Student: The target is a cytochrome c domain-containing protein from Gammaproteobacteria.

Target sequence: MLSKAVWPGLTAGLLLLASLPAVAETDGKQLYQQHCAKCHGDNGRANTLRGWLSFAQNLSKTKWQDRTSDDEIIAAIQQGPGAMPAYAEKFSADEQQSLVQYVRGLRQL

Starting minibinder: NKFTKKEIQMVMKYYRMYGETGDPEYIDRIIAIFEKFGAGDVDFEEDEDYEANFEEFQEELYELLLKLNQ

Predicted complex (target, then binder):
């Protein structure tokens, strides 16, 4: 039974689902927990001893979230202001974006 | 009652060195001293719009050490 009919003319008009992968959420959380949470806290409140000593920004504050652009968060991740480590050469652009998205999710309701 | 005078001096020295170098190892050393004291899990109050400079944090750290010794 070998009838692989040649199927002409069917365009694979399968649109690329330009769906953004949910991977960003998972990667951002892991990156945050591994590299950021010891200073900023699991909830972003920076109220731990290490966070307090390190001048860690309270990432959950609504005022800070509203006045701080995504580009400013990226710049802080890349440059490591003050006591914050610089990650420009450690994190890819996609990883940095995943972190920004995770940090936005730390916003206090 | 728990931090010796020498331990307080070491914490304050390490914090100054952290401020001068940015090296997080000095923070690690401070935390290790607090963990021996049994205060490694100190939780700090959240402040709205808290804006402190390093000198203010040094004073607050010293006051915290004195308060914990009471």
């Amino acid at each position: 039974m070998l009838s692989k009919a040649v199927w002409p003319g069917l365009t694979a008009g399968l649109l690329l689902l330009a769906s953004l992968p949910a991977v960003a959420e998972t990667d951002g959380k892991q990156l945050y927990q591994q590299h950021c949470a010891k200073c900023h806290g699991d909830n972003g409140r920076a109220n731990t001893l290490r966070g307090w000593l390190s001048f860690a920004q309270n990432l959950s504050k609504t005022k800070w979230q509203d006045r701080t652009s995504d580009d400013e968060i990226i710049a802080a991740i890349q440059q490591g202001p003050g006591a914050m480590p610089a990650y420009a050469e450690k994190f890819s652009a996609d990883e940095q974006q995943s972190l920004v998205q995770y940090v936005r999710g730390l916003r206090q309701l | 009652n728990k931090f010796t005078k020498k331990e307080i001096q070491m914490v304050m020295k390490y914090y100054r060195m952290y401020g001068e170098t940015g090296d997080p190892e000095y923070i690690d050393r401070i935390i290790a001293i607090f963990e021996k004291f049994g205060a490694g899990d100190v939780d700090f109050e959240e402040d709205e719009d808290y804006e402190a400079n390093f000198e203010e944090f040094q004073e607050e750290l010293y006051e915290l050490l004195l308060k914990l010794n009471q």

Tutor: Every structure and every effect on binding here comes from a computer prediction of the interface, not from measurement.

Student: Binder loop residue F44 lies against target N47, T48, L49 and W52, while F54 in helix 3 grazes target F55. Briefly, what do F44->I and F54->M do to binding?

Tutor: Essentially nothing, by prediction. I44 keeps a backbone hydrogen bond to target N47 and loses only the T48 contact, while M54 rests on target F55. Other hydrophobic side chains seem acceptable here. The starting design remains our template, the best so far.

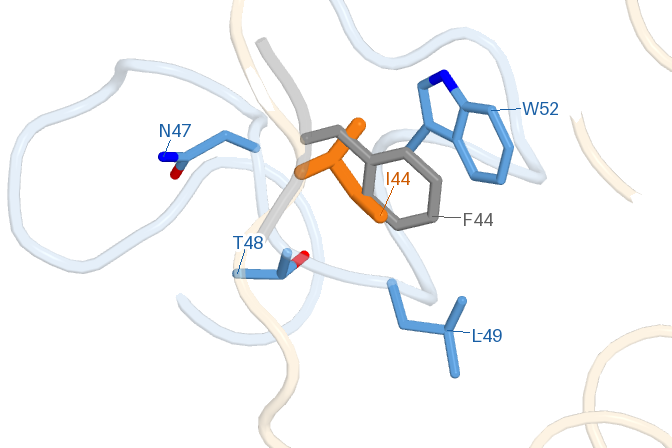
F44->I near target N47, T48, L49 and W52, with the old side chain gray, the new one orange and target residues blue. Each close-up shows one of several predicted models, with close polar atoms joined by dashes; the discussion ignores those that don't recur across predictions.

Student: D28 in binder helix 2 forms a salt bridge with target R50. Is D28->E a gain or a loss?

Tutor: A predicted wash, so D28 stays. Glutamate keeps the negative charge and makes the same bridge.

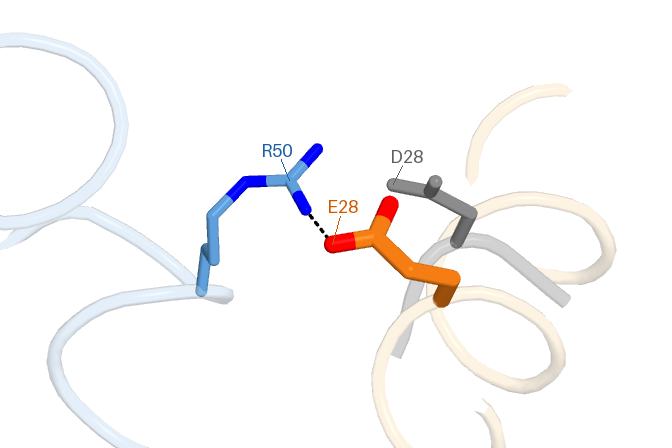
D28->E beside target R50.

Student: Back to binder F44, against target N47, T48, L49 and W52. Give me a call on F44->N: keep, cut or indifferent?

Tutor: Cut; predicted binding is far worse. The mutant cannot be placed reliably, so its contacts are unknown. A polar amide probably suits the target's leucine and tryptophan poorly.

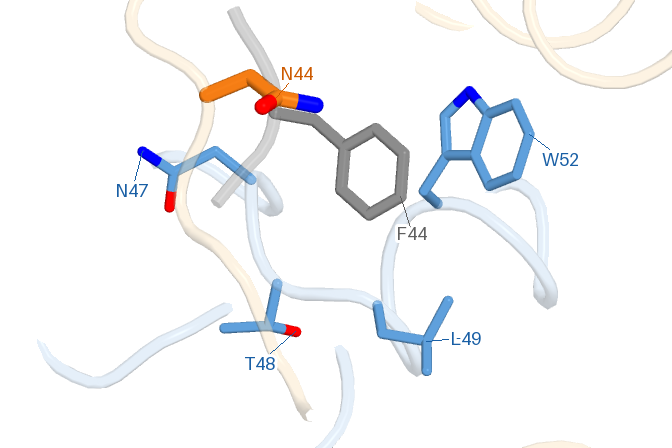
F44->N laid onto the template's pose, with target N47, T48, L49 and W52.

Student: F57 in binder helix 3 leans on target W52 and F55. Would F57->K hurt the grip?

Tutor: No, the modelled grip improves greatly, and this becomes the template. K57 touches both rings and adds a hydrogen bond to the backbone of target W52, while binder I27 gains target S54. Lysine's carbon chain probably preserves the packing while its amine reaches a backbone oxygen.

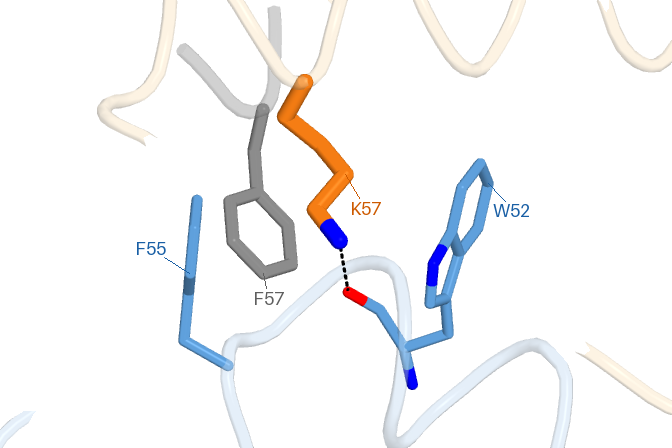
F57->K beside target W52 and F55.

Student: Y15 in binder helix 1 touches target L53 and hydrogen-bonds to its backbone; binder loop residue N53 grazes target F55. Tighter or looser after Y15->R and N53->T?

Tutor: Looser, by prediction. Both new residues keep those contacts, but binder I27, D43 and L64 lose their links to target S54, N47 and W52, respectively. The fit may shift, though neither replacement can be blamed alone.

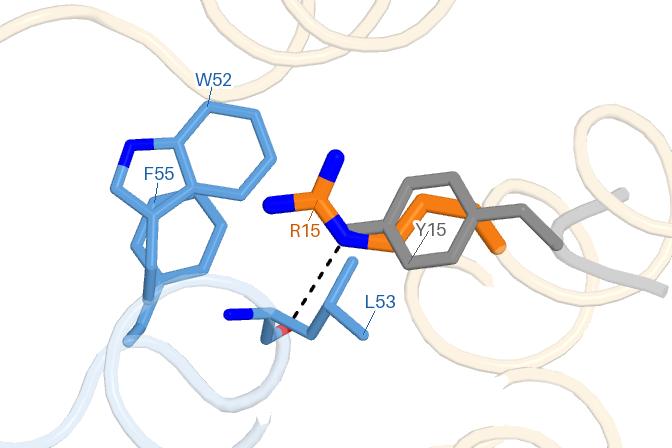
Y15->R near target W52, L53 and F55.

Student: In binder helix 2, I27 touches target R50, L53 and S54, and I31 touches target L49 and R50. True or false: I27->E with I31->W binds less tightly than the template.

Tutor: True, far less tightly in the prediction, and no dependable arrangement emerges. A charge beside target L53, a bulky ring beside target L49, or both could spoil the hydrophobic fit.

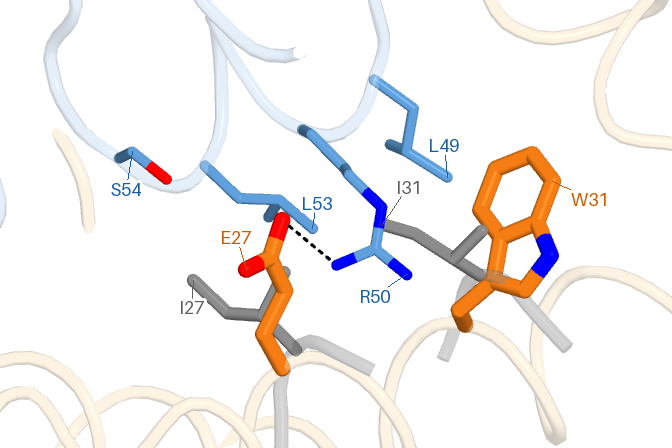
I27->E and I31->W with target L49, R50, L53 and S54.

Student: In the template's loop, D43 hydrogen-bonds to target N47, and F44 touches target T48, L49 and W52. What do D43->Q and F44->V do to binding?

Tutor: They improve it, as computed, and both enter the template. Q43 only grazes target N47, but V44 bonds with it backbone to backbone and touches target W52. Binder V42 now meets target L49. A smaller hydrophobic residue may let the loop settle, although the two effects are not separated.

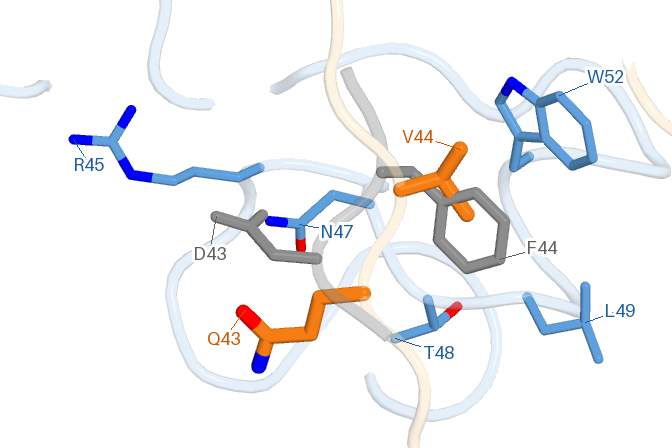
D43->Q and F44->V with target R45, N47, T48, L49 and W52.

Student: Binder loop residue E46 touches target N47 and hydrogen-bonds to target N58; E60 in helix 3 touches target W52. Are E46->I and E60->I a gain or a loss?

Tutor: A predicted gain, and both carry forward. I46 lies against target R45 and N47, and I60 against target W52. Binder V44 adds a second hydrogen bond to target N47 and contact with target L49, and binder E48 forms a salt bridge with target R45. Better packing may outweigh what is lost, including the contacts of binder L61 and L64 with target W52. Credit goes to the pair.

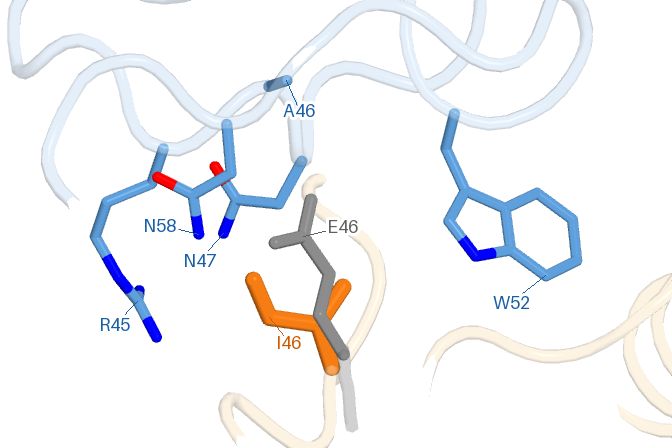
E46->I near target R45, A46, N47, W52 and N58.

Student: Binder Y15 holds target L53 by packing and a hydrogen bond, and I27 touches target R50 and L53. Keep or cut Y15->T with I27->S?

Tutor: Cut; predicted binding worsens. T15 has no lasting contact, and S27 retains only target L53. Both are probably too short to cover this surface, even with binder Y18 now reaching target L53.

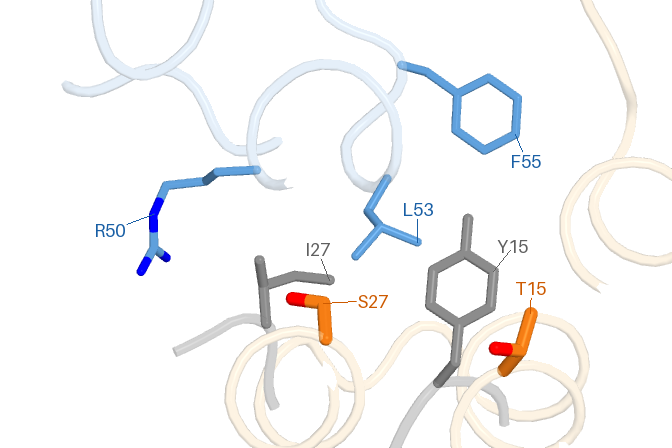
Y15->T and I27->S with target R50, L53 and F55.

Student: Binder Q43 grazes target N47, and F54 now rests on target F55. Would Q43->L with F54->N hurt the grip?

Tutor: No, it is expected to hold steady, and the template stands. L43 meets target T48, while N54 scarcely reaches target F55. The changes may cancel, or neither may matter much.

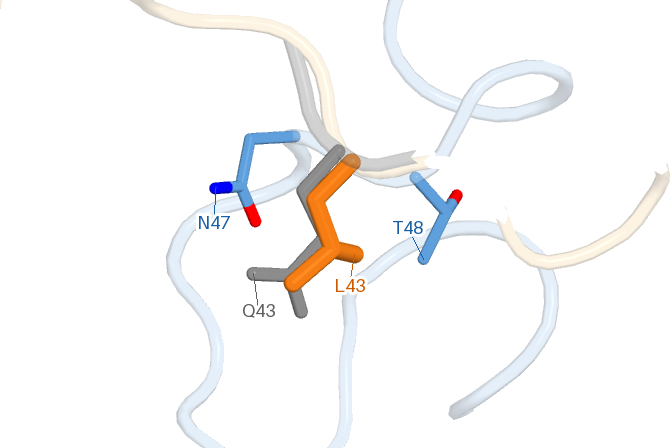
Q43->L beside target N47 and T48.

Student: Binder K57 touches target W52 and F55 and bonds to the W52 backbone. Tighter or looser after K57->W?

Tutor: Far looser, as modelled. W57 touches both rings but loses the hydrogen bond, and binder V44 loses one to target N47. Like phenylalanine, tryptophan apparently cannot present a donor to that backbone oxygen.

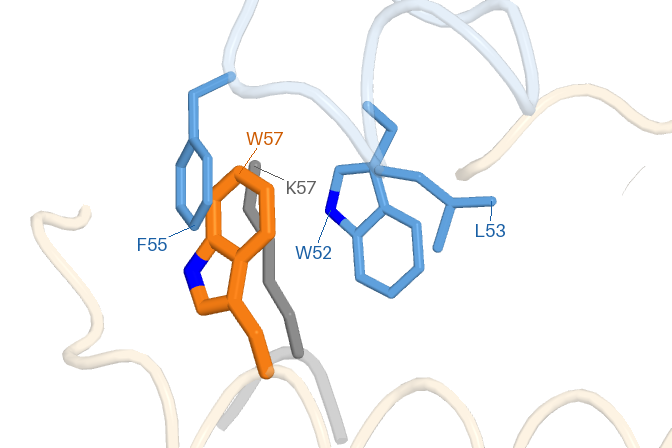
K57->W near target W52, L53 and F55.

Student: Binder V44 makes two backbone hydrogen bonds with target N47 and touches target L49 and W52. True or false: V44->Y binds less tightly.

Tutor: True, by prediction. Y44 has no stable contact, and binder E48 loses hydrogen bonds to target N58 and K61. Phenylalanine fits here in earlier templates, so size alone is a doubtful explanation; the hydroxyl or the altered neighbours may matter.

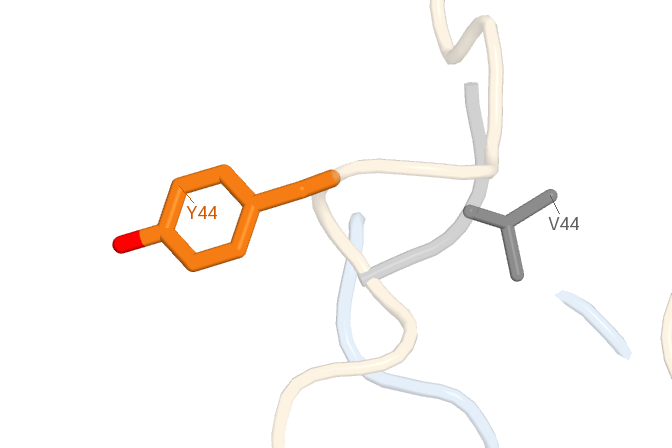
V44->Y with the old binder laid onto the new pose, and no target residue close enough to draw.

Student: Binder Q43, next to that valine, only brushes target N47. Briefly, Q43->D together with V44->Y?

Tutor: That impairs predicted binding. D43 touches target T48 and bonds to the backbone of target L49, but Y44 stays disengaged and binder E48 loses the same bonds. The aspartate seems unable to compensate for the tyrosine.

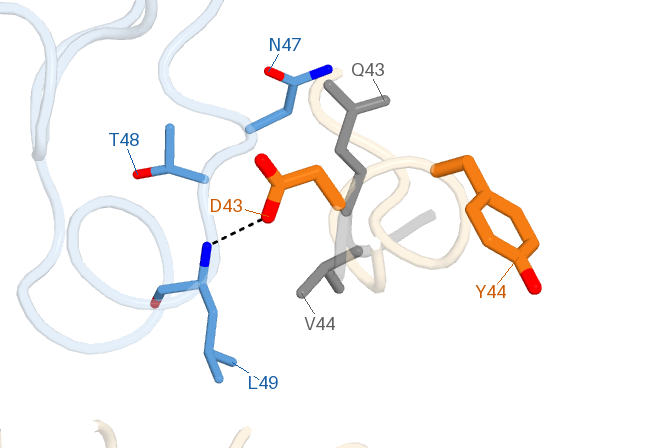
Q43->D and V44->Y with target N47, T48 and L49, the old binder laid onto the new pose.

Student: Again binder K57, against target W52 and F55 and bonded to the W52 backbone. Is K57->R a gain or a loss?

Tutor: Neither, as computed, so lysine stays. R57 keeps both the packing and the bond, supporting the idea that this position needs a long, flexible donor.

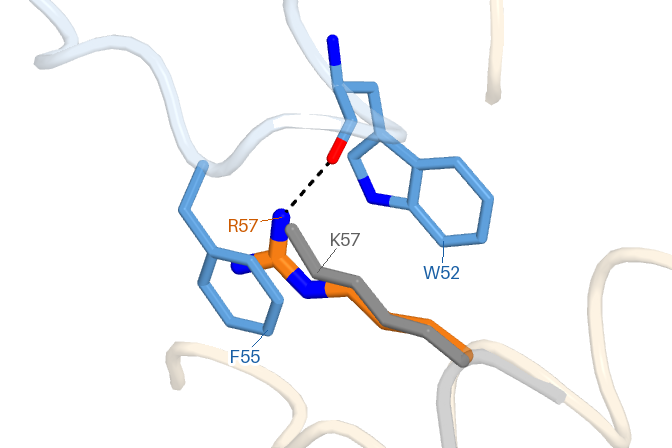
K57->R beside target W52 and F55.

Student: In the binder's loop, I46 touches target R45 and N47, and E51 grazes target F55. Your call on I46->E with E51->P?

Tutor: Cut; modelled binding worsens. E46 hydrogen-bonds to target W52 instead, and P51 makes no lasting contact. Binder E48 loses its bridge to target R45, and V44 one bond to target N47. Lost packing or proline's stiffness could be reshaping the loop.

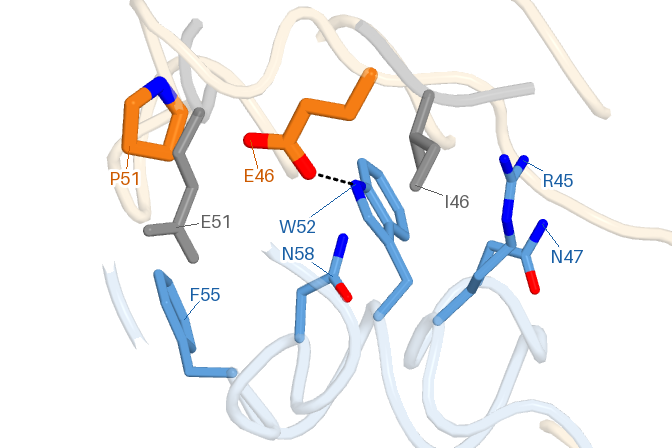
I46->E and E51->P with target R45, N47, W52, F55 and N58.

Student: Binder D28 pairs with target R50, and loop residue A52 grazes target F55. Would D28->G with A52->L hurt the grip?

Tutor: No, predicted binding holds steady, and the template is unchanged. G28 gives up the salt bridge, while L52 meets target W52. Either the bridge contributes little or the new packing offsets its loss.

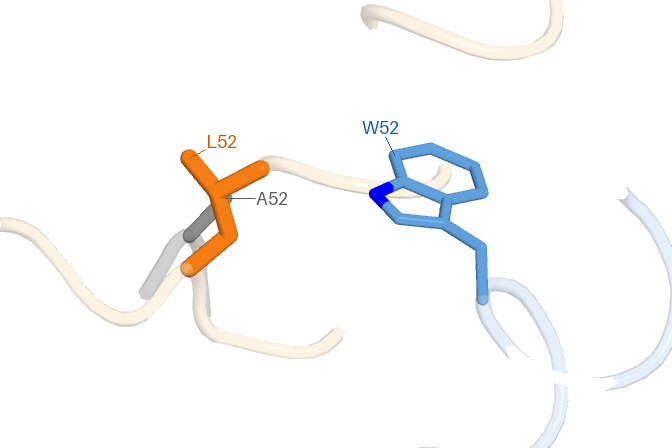
A52->L beside target W52.

Student: Which mutant is best overall?

Tutor: The one carrying D43->Q, F44->V, E46->I, F57->K and E60->I. It is predicted to bind far better than the start, with a confidently modelled interface.

Its sequence: NKFTKKEIQMVMKYYRMYGETGDPEYIDRIIAIFEKFGAGDVQVEIDEDYEANFEEKQEILYELLLKLNQ

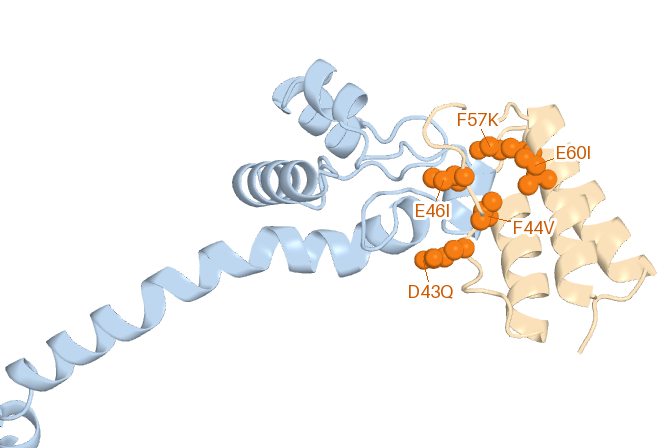
The final complex, with the target pale blue, the binder pale orange and side chains that differ from the start as orange spheres.

Student: What does this target want from a binder?

Tutor: The predictions favor hydrophobic cover over target L49, W52, L53 and F55, secured by backbone hydrogen bonds. The clearest preference is at binder position 57: lysine or arginine, which pack while bonding to the target W52 backbone. Position 44 favors a hydrophobic residue such as valine, with its backbone paired to target N47. Isoleucines at 46 and 60 are favored together, alongside binder E48 bridging to target R45. Paired replacements also support keeping binder Y15, I27 and I31 over target L49, R50 and L53, while positions 28, 43 and 54 look more forgiving.

The predictions argue against phenylalanine or tryptophan at 57 and asparagine or tyrosine at 44. They also disfavor shortening both 15 and 27, combining glutamate at 27 with tryptophan at 31, and combining glutamate at 46 with proline at 51.